Client: How does an antibody grip a site where aromatic and aliphatic side chains lie among amides, charges and exposed backbone? The target is a winged helix-turn-helix domain-containing protein from Halobacteria.

Target sequence: MCTGAHRSPTADQPPSIDGSPPSVKLVYKTLEYEGPLTQKQLVEQTNLARPTVSNALSELERDGLVSERFYVQDARQRLYVLETDG

Starting antibody Fv: VH: EVQLVESGGGLVKPGGSLRLSCAASGFTFSDHAMHWVRQTPEKRLEWVATINSAGDETYFPDSVKGRFTISRDNAKNSLYLQMNSLRAEDTAVYYCARFIDIDDGGRTINKNVWGQGTTVTVSS VL: DIVMTQTPLSLSVTPGQPASISCKSSQRLLNDKGNYQLNWYLQKPGQSPQLLIYYASNRASGVPDRFSGSGSGTDFTLKISRVEAEDVGVYYCMQTLMVVLTFGGGTKVEIK

Predicted complex (target, then binder):
């Protein structure tokens, strides 16, 4: 019930961001190219409002595409990473 | 003058338990997260446990989660690793360590902050 | 988890010659302060690991300037410009960006 891809329109692939709002796609792509990143870094790099980034992360986490990890540099923050389950 | 000294290693049978201690000196122990790292007989280094400065958040890899517990006593400058349900693959030299923490001036890291290690052998 | 791939597994070096060790991470190690959270350690025979390089390129106190670290993104290198007898041991890279903390597999450096 995770991951999605544009591999075949007739075969349902694992979940993807294809139908997601533009803000969710932007956060996902930013993590893909620049991650792992904190929420603060995502706000800075996407230029999205903080609530918009927070909502995007919640959606991506709910869909299993992103998870949070303990950030050793600053324990008050978390790092967000793309899940590589396959 | 920073020192970390581990103790409590030994020979133990599979399924047994050991408690390791690490005595810290030469720095403000309560300001730092502390870690246990082990070195296998094959000379691979594996992180084993982390505890934050306050002692209320702990982290473990899946290989030891549920079997090992990390704790600290900031008044005694001491770090502990309780190891239960030991297996042959837990055989290693166990180090306590302070790594480079949050950048509080970053340029003052002057010394290796690993202890000398204590050996744990899990064997029938 | 971040996988750290270290090559070569061993080096046999003539004294005075350079040595180079590669460490590649499966994810970027850049922290929010602009530093790469990658350390290099040397474990000399019979000793615990010692810090050589932190933040990919900064020499720890007391480390000779023949040691240098470089790299960015996911590709990091430790260089020894002229290997000396005291440099014998196993070199490890380690990422400290996130739990789970992970090490490279080590590179044994010997003098021939």
């Amino acid at each position: 019930m995770c991951t999605g891809a544009h591999r075949s329109p007739t075969a349902d692939q694992p979940p993807s961001i294809d139908g997601s709002p533009p803000s969710v796609k932007l956060v996902y792509k930013t993590l893909e190219y620049e991650g792992p990143l904190t929420q603060k870094q995502l706000v800075e790099q996407t230029n999205l409002a903080r609530p918009t980034v927070s909502n995007a992360l919640s959606e991506l986490e709910r869909d299993g595409l992103v998870s949070e990890r303990f950030y050793v540099q600053d324990a008050r923050q978390r790092l967000y990473v793309l899940e590589t389950d396959g | 003058e920073v020192q970390l000294v581990e103790s409590g290693g030994g020979l133990v049978k599979p399924g047994g338990s050991l408690r390791l201690s690490c005595a810290a000196s030469g720095f403000t122990f309560s300001d730092h997260a502390m870690h246990w790292v082990r070195q296998t007989p094959e000379k691979r280094l594996e992180w084993v446990a982390t505890i934050n400065s306050a002692g209320d958040e702990t982290y473990f890899p899946d290989s030891v989660k549920g079997r090992f517990t990390i704790s600290r006593d900031n008044a005694k400058n001491s770090l502990y690793l309780q190891m239960n349900s030991l297996r042959a693959e837990d055989t290693a030299v166990y180090y306590c360590a302070r790594f480079i923490d949050i950048d509080d001036g970053g340029r003052t890291i002057n010394k290796n902050v690993w202890g000398q290690g204590t050996t744990v052998t899990v064997s029938s | 988890d971040i996988v750290m791939t270290q090559t070569p597994l061993s080096l046999s070096v003539t004294p005075g010659q350079p040595a180079s060790i590669s460490c590649k991470s499966s994810q970027r190690l850049l922290n929010d302060k602009g530093n790469y959270q990658l350390n290099w350690y040397l474990q000399k025979p019979g000793q615990s690991p010692q810090l050589l390089i932190y933040y990919a390129s900064n020499r720890a106190s007391g480390v000779p300037d023949r040691f240098s670290g470089s790299g960015s993104g996911t590709d990091f290198t430790l260089k020894i410009s002229r290997v000396e007898a005291e440099d014998v041991g196993v070199y490890y890279c380690m990422q400290t960006l996130m739990v789970v903390l992970t090490f490279g597999g080590g590179t044994k450096v010997e003098i021939k």

Consultant: It has to cover the greasy groups while giving buried polar ones a partner. All structures and binding outcomes here are computed, not measured. Numbering runs sequentially along each chain; antibody residues are marked heavy or light, and the rest are the target's.

Client: Do I to L at heavy position 102 and R to M at light position 28 strengthen binding?

Consultant: No, predicted binding gets weaker, so the start remains the incumbent, our best so far. Heavy I102 rests against target Q73 and D74, while light R28 forms a salt bridge with E34 and hydrogen-bonds to its backbone. Methionine cannot replace those polar links, but this design has no reliable pose, and either edit could be responsible.

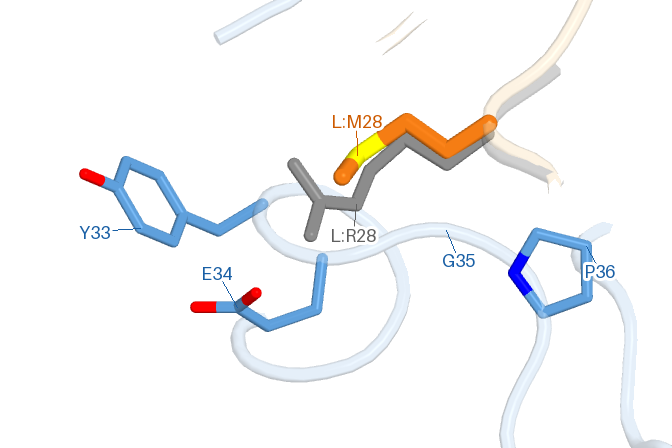
R to M at light position 28 near target E34, with the old side chain gray, the new one orange and target residues blue. The close-ups each come from a single predicted structure, whose polar contacts are dashed; only those that persist from model to model count as bonds in the text.

Client: Does V to P at light position 100 undermine what the incumbent does well?

Consultant: No, it keeps pace in the predictions. Neither residue makes lasting contact with the target, although heavy I102 slips off Q73. The edit is not kept.

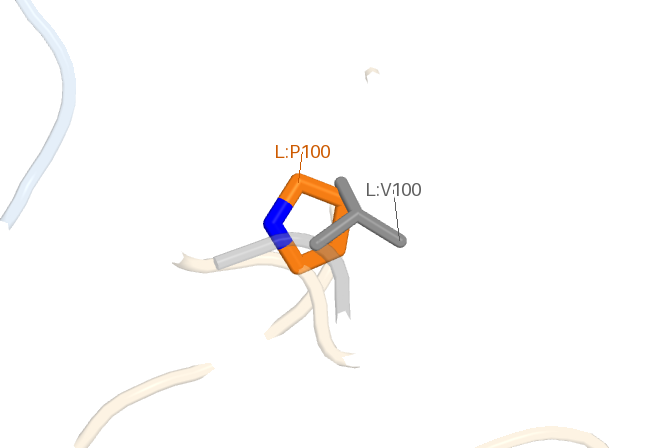
V to P at light position 100, with no target residue close enough to draw.

Client: Does the design with Y to F at heavy position 59 and N to R at light position 31 hold on more tightly?

Consultant: Seemingly not; its predicted grip loosens. Heavy Y59 lies against target F70, and light N31 touches Y71 and hydrogen-bonds to Q73. Phenylalanine keeps the ring, whereas arginine may be too long to replace a small amide. Without a dependable pose, that remains a guess.

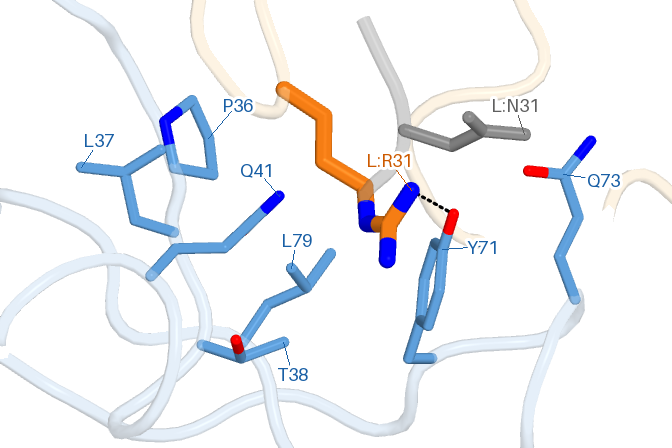
N to R at light position 31, near target Q41, Y71 and Q73.

Client: Should I expect A to I at heavy position 33 and D to T at heavy position 101 to leave binding intact, or change it?

Consultant: Expect a change for the better; this becomes the incumbent. Neither old residue engages the target steadily. Now heavy I33 reaches F70 and heavy T101 makes a backbone hydrogen bond to Q73, though heavy I102 loses its packing there. Covering the aromatic ring and removing a charge could each help.

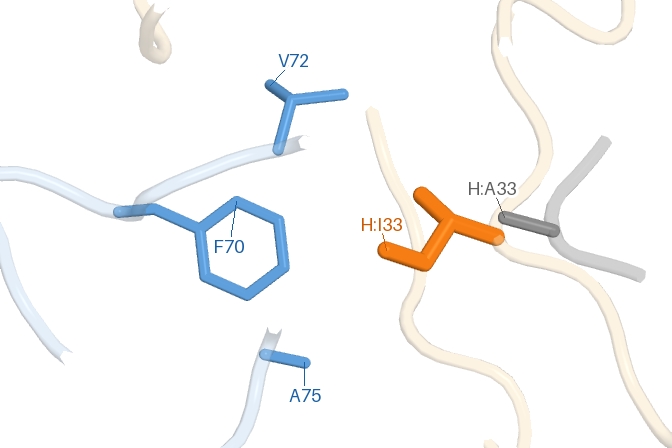
A to I at heavy position 33, near target F70, V72 and A75.

Client: What happens to binding with Q to A at light position 37?

Consultant: It probably improves, by the prediction, and the edit is carried forward. Light Q37 hydrogen-bonds to target Q73, whereas alanine simply nestles against it. Light N31 and light Y55 pick up hydrogen bonds to Q73, while heavy T101 loses its own. The smaller side chain plausibly lets Q73 settle among other partners.

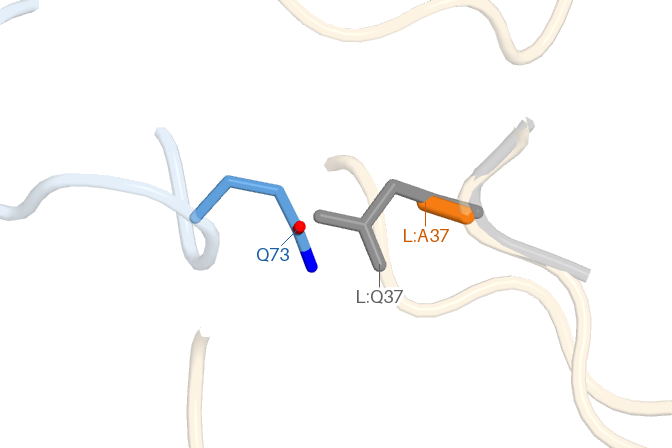
Q to A at light position 37, beside target Q73.

Client: Would adopting T to V at heavy position 101 and L to F at light position 97 improve our hit?

Consultant: No, a large predicted setback. Heavy T101 now leans on target V72 and Q73, contacts that valine loses despite its similar size. Light F97 retains leucine's packing against P36, Y71 and L79 and its backbone bond with V72. The missing hydroxyl or the bulkier ring could be at fault.

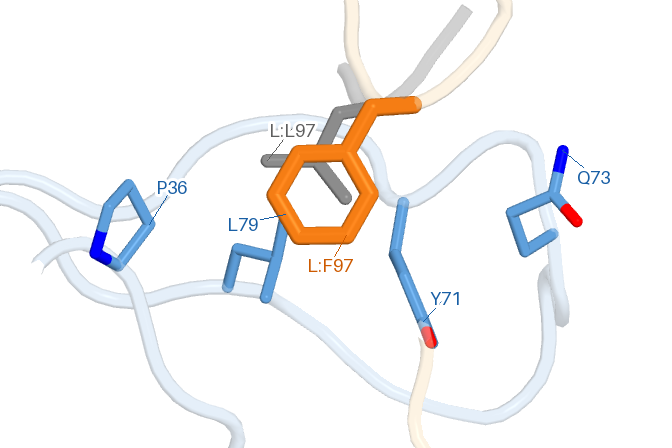
L to F at light position 97, near target P36, Y71 and L79.

Client: Do Y to R at light position 55 and T to D at light position 96 strengthen binding?

Consultant: No, modelled binding gets weaker. Arginine loses the tyrosine's hydrogen bond to target Q73, and light R28 lets go of the E34 backbone. Light D96 keeps threonine's bonds to Q73, but burying a charge beside a neutral amide may be costly.

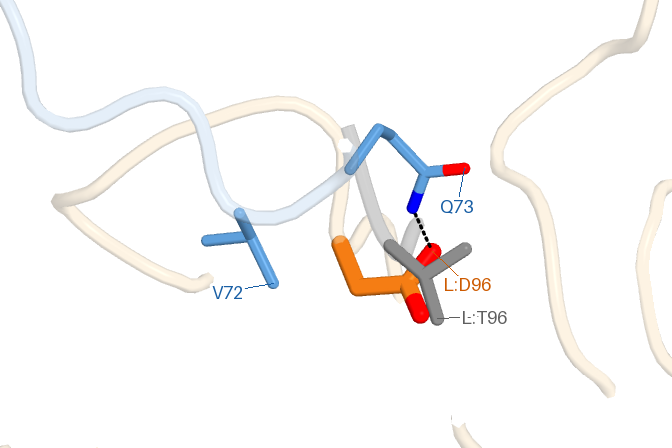
T to D at light position 96, near target V72 and Q73.

Client: Do T to Y at heavy position 101 and R to W at light position 28 undermine the incumbent?

Consultant: Yes, they are predicted to undermine it. Heavy Y101 only grazes target V72 and Q73, where threonine packs. Light W28 gives up the salt bridge and hydrogen bond with E34 and merely brushes G35 and P36. Neither large ring seems to repay what it displaces.

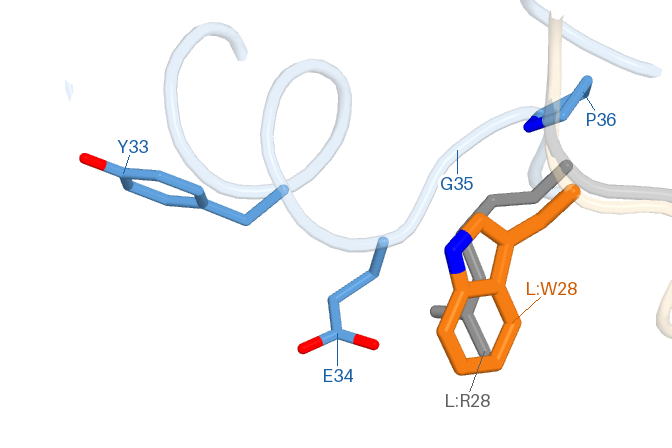
R to W at light position 28, near target E34, G35 and P36.

Client: Does the design with T to S at heavy position 108 and T to N at light position 96 hold on more tightly?

Consultant: Seemingly yes, as modelled, and it becomes the incumbent. Heavy position 108 has no stable target contact either way, and light N96 hydrogen-bonds to Q73 as threonine does. The contacts don't explain the gain.

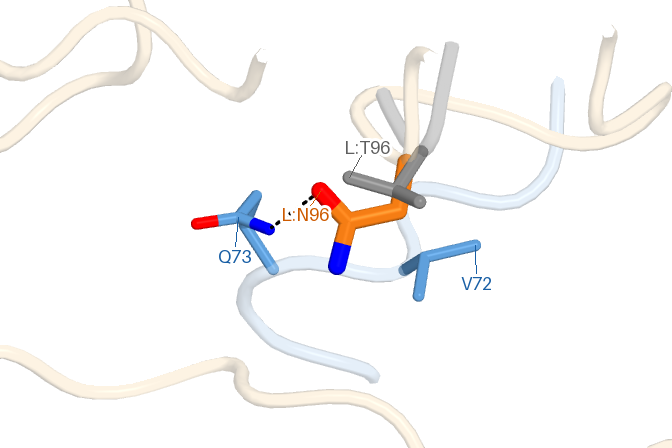
T to N at light position 96, near target V72 and Q73.

Client: Should I expect T to Y at heavy position 101 and L to F at light position 97 to leave binding intact, or change it?

Consultant: Expect a change, much for the worse. Heavy Y101 preserves the packing against target V72 and Q73. Light F97, however, loses P36 and the backbone bond with V72, and light V99 loses its backbone bond with F70. Added bulk may pry the paired backbones apart.

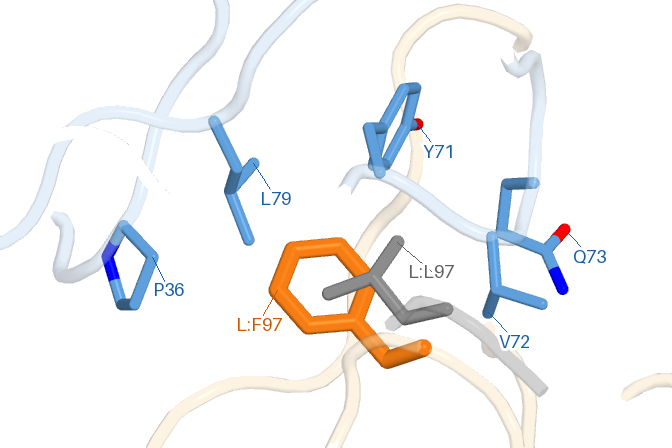
L to F at light position 97, near target P36, Y71, V72 and L79.

Client: What happens with I to V at heavy position 33 and L to Q at light position 30?

Consultant: Predicted binding probably stays level, so the incumbent stands. Valine still reaches target F70, joined by heavy T50. Glutamine drops the leucine's faint contact with P36 and Q41, and light R28 loses its salt bridge to E34. Gains and losses may cancel.

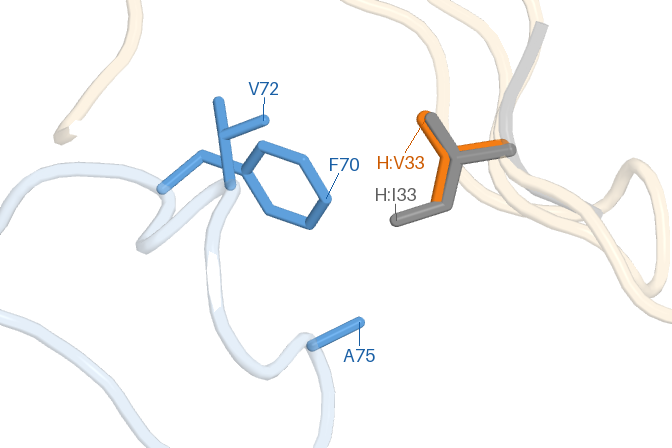
I to V at heavy position 33, near target F70, V72 and A75.

Client: Would adopting N to T at light position 96 and V to P at light position 100 improve our hit?

Consultant: Yes, a predicted improvement, and both edits are kept. The restored threonine maintains the bonds to target Q73, proline just skims R69, and heavy T101 loses touch with V72. These contacts offer little explanation. Proline might steady the loop, but alone it is neutral in the starting design, so any benefit seems to depend on context.

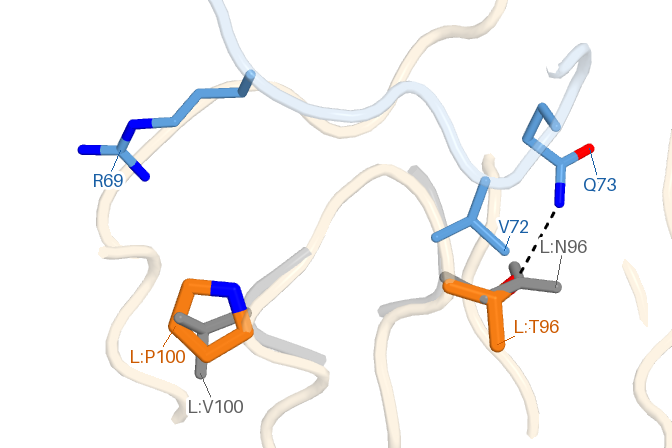
N to T at light position 96 and V to P at light position 100, with target R69, V72 and Q73.

Client: Do E to W at heavy position 57 and D to Y at light position 32 strengthen binding?

Consultant: No, predicted binding gets far weaker, and no trustworthy pose emerges. In the incumbent, heavy E57 forms a salt bridge with target R78, while light D32 sits against Q41 and Y71 and hydrogen-bonds to Y71 and Q77. Large aromatics remove both charges and may crowd these polar spots.

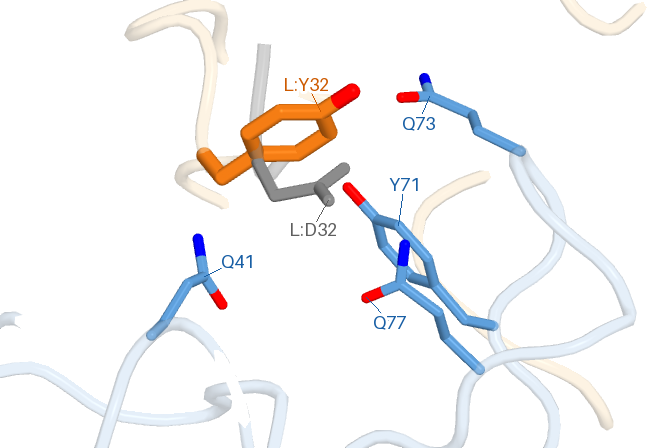
D to Y at light position 32, near target Q41, Y71 and Q77.

Client: Do I to M at heavy position 102 and D to L at light position 32 undermine the incumbent?

Consultant: Yes, in the predictions they do. Methionine keeps isoleucine's backbone bond with target Q73 and its packing against Q73 and D74. Leucine removes a like charge near D74 but forfeits the side-chain hydrogen bonds to Y71 and Q77. Those bonds may outweigh both the relief and some new packing elsewhere.

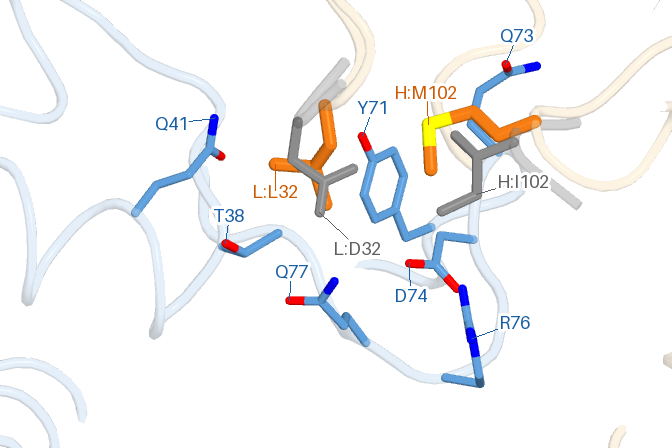
D to L at light position 32 and I to M at heavy position 102, with target Y71, Q73, D74 and Q77.

Client: Does the design with I to L at heavy position 102 and P to T at light position 100 hold on more tightly?

Consultant: Seemingly not; its modelled grip loosens greatly. Heavy L102 loses isoleucine's hold on target Q73 and D74, and light T100 lacks proline's slight touch on R69. The salt bridge from heavy D103 to R76 also goes, as does light L101's contact with V72. Altered branching or a looser loop may shift the whole fit.

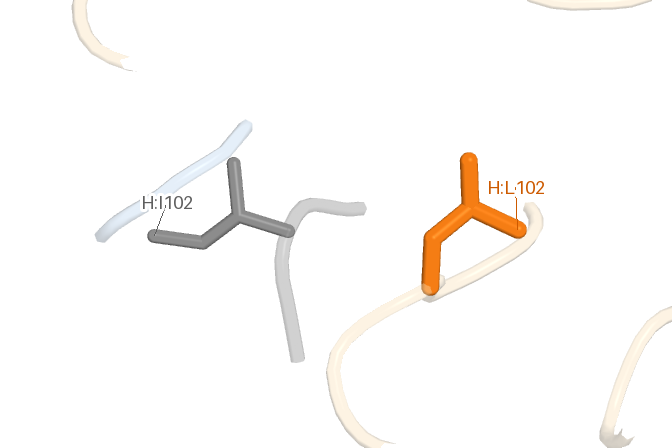
I to L at heavy position 102, with the old binder laid onto the new pose and no target residue close enough to draw.

Client: Which design ranks highest overall?

Consultant: The incumbent, predicted to bind far better than the start. It carries A to I at heavy position 33, D to T at heavy position 101, T to S at heavy position 108, Q to A at light position 37 and V to P at light position 100.

Its sequence: VH: EVQLVESGGGLVKPGGSLRLSCAASGFTFSDHIMHWVRQTPEKRLEWVATINSAGDETYFPDSVKGRFTISRDNAKNSLYLQMNSLRAEDTAVYYCARFITIDDGGRSINKNVWGQGTTVTVSS VL: DIVMTQTPLSLSVTPGQPASISCKSSQRLLNDKGNYALNWYLQKPGQSPQLLIYYASNRASGVPDRFSGSGSGTDFTLKISRVEAEDVGVYYCMQTLMVPLTFGGGTKVEIK

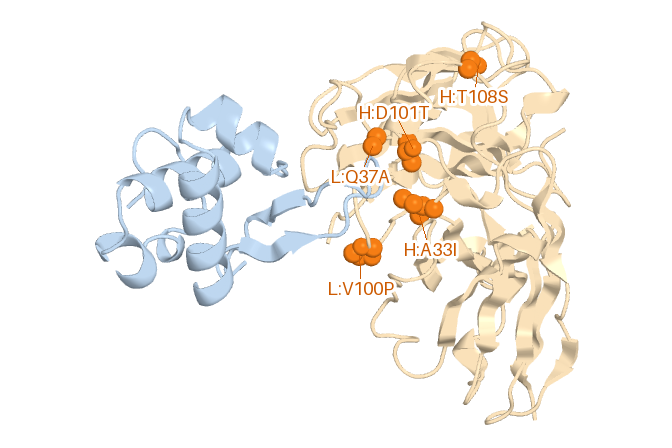
The whole final complex, with the target pale blue, the binder pale orange and side chains that differ from the start as orange spheres.

Client: So what does this target want from a binder?

Consultant: The predictions favor room and neutral partners around target Q73: small light A37, polar light N31, Y55 and T96, and heavy T101 and I102. They favor aliphatic cover for target F70 from heavy position 33, beside heavy Y59, and for P36, Y71 and L79 from light L97. Light L97 and V99 also pair with the target's backbone.

Around that core, they favor light D32's hydrogen bonds and complementary charges: light R28 for target E34, heavy E57 for R78 and heavy D103 for R76. They discourage leucine at heavy position 102, new charges around Q73, and large rings at heavy positions 57 and 101 or light positions 28, 32 and 97. Those cautions all come from paired edits, so blame on any one residue is tentative.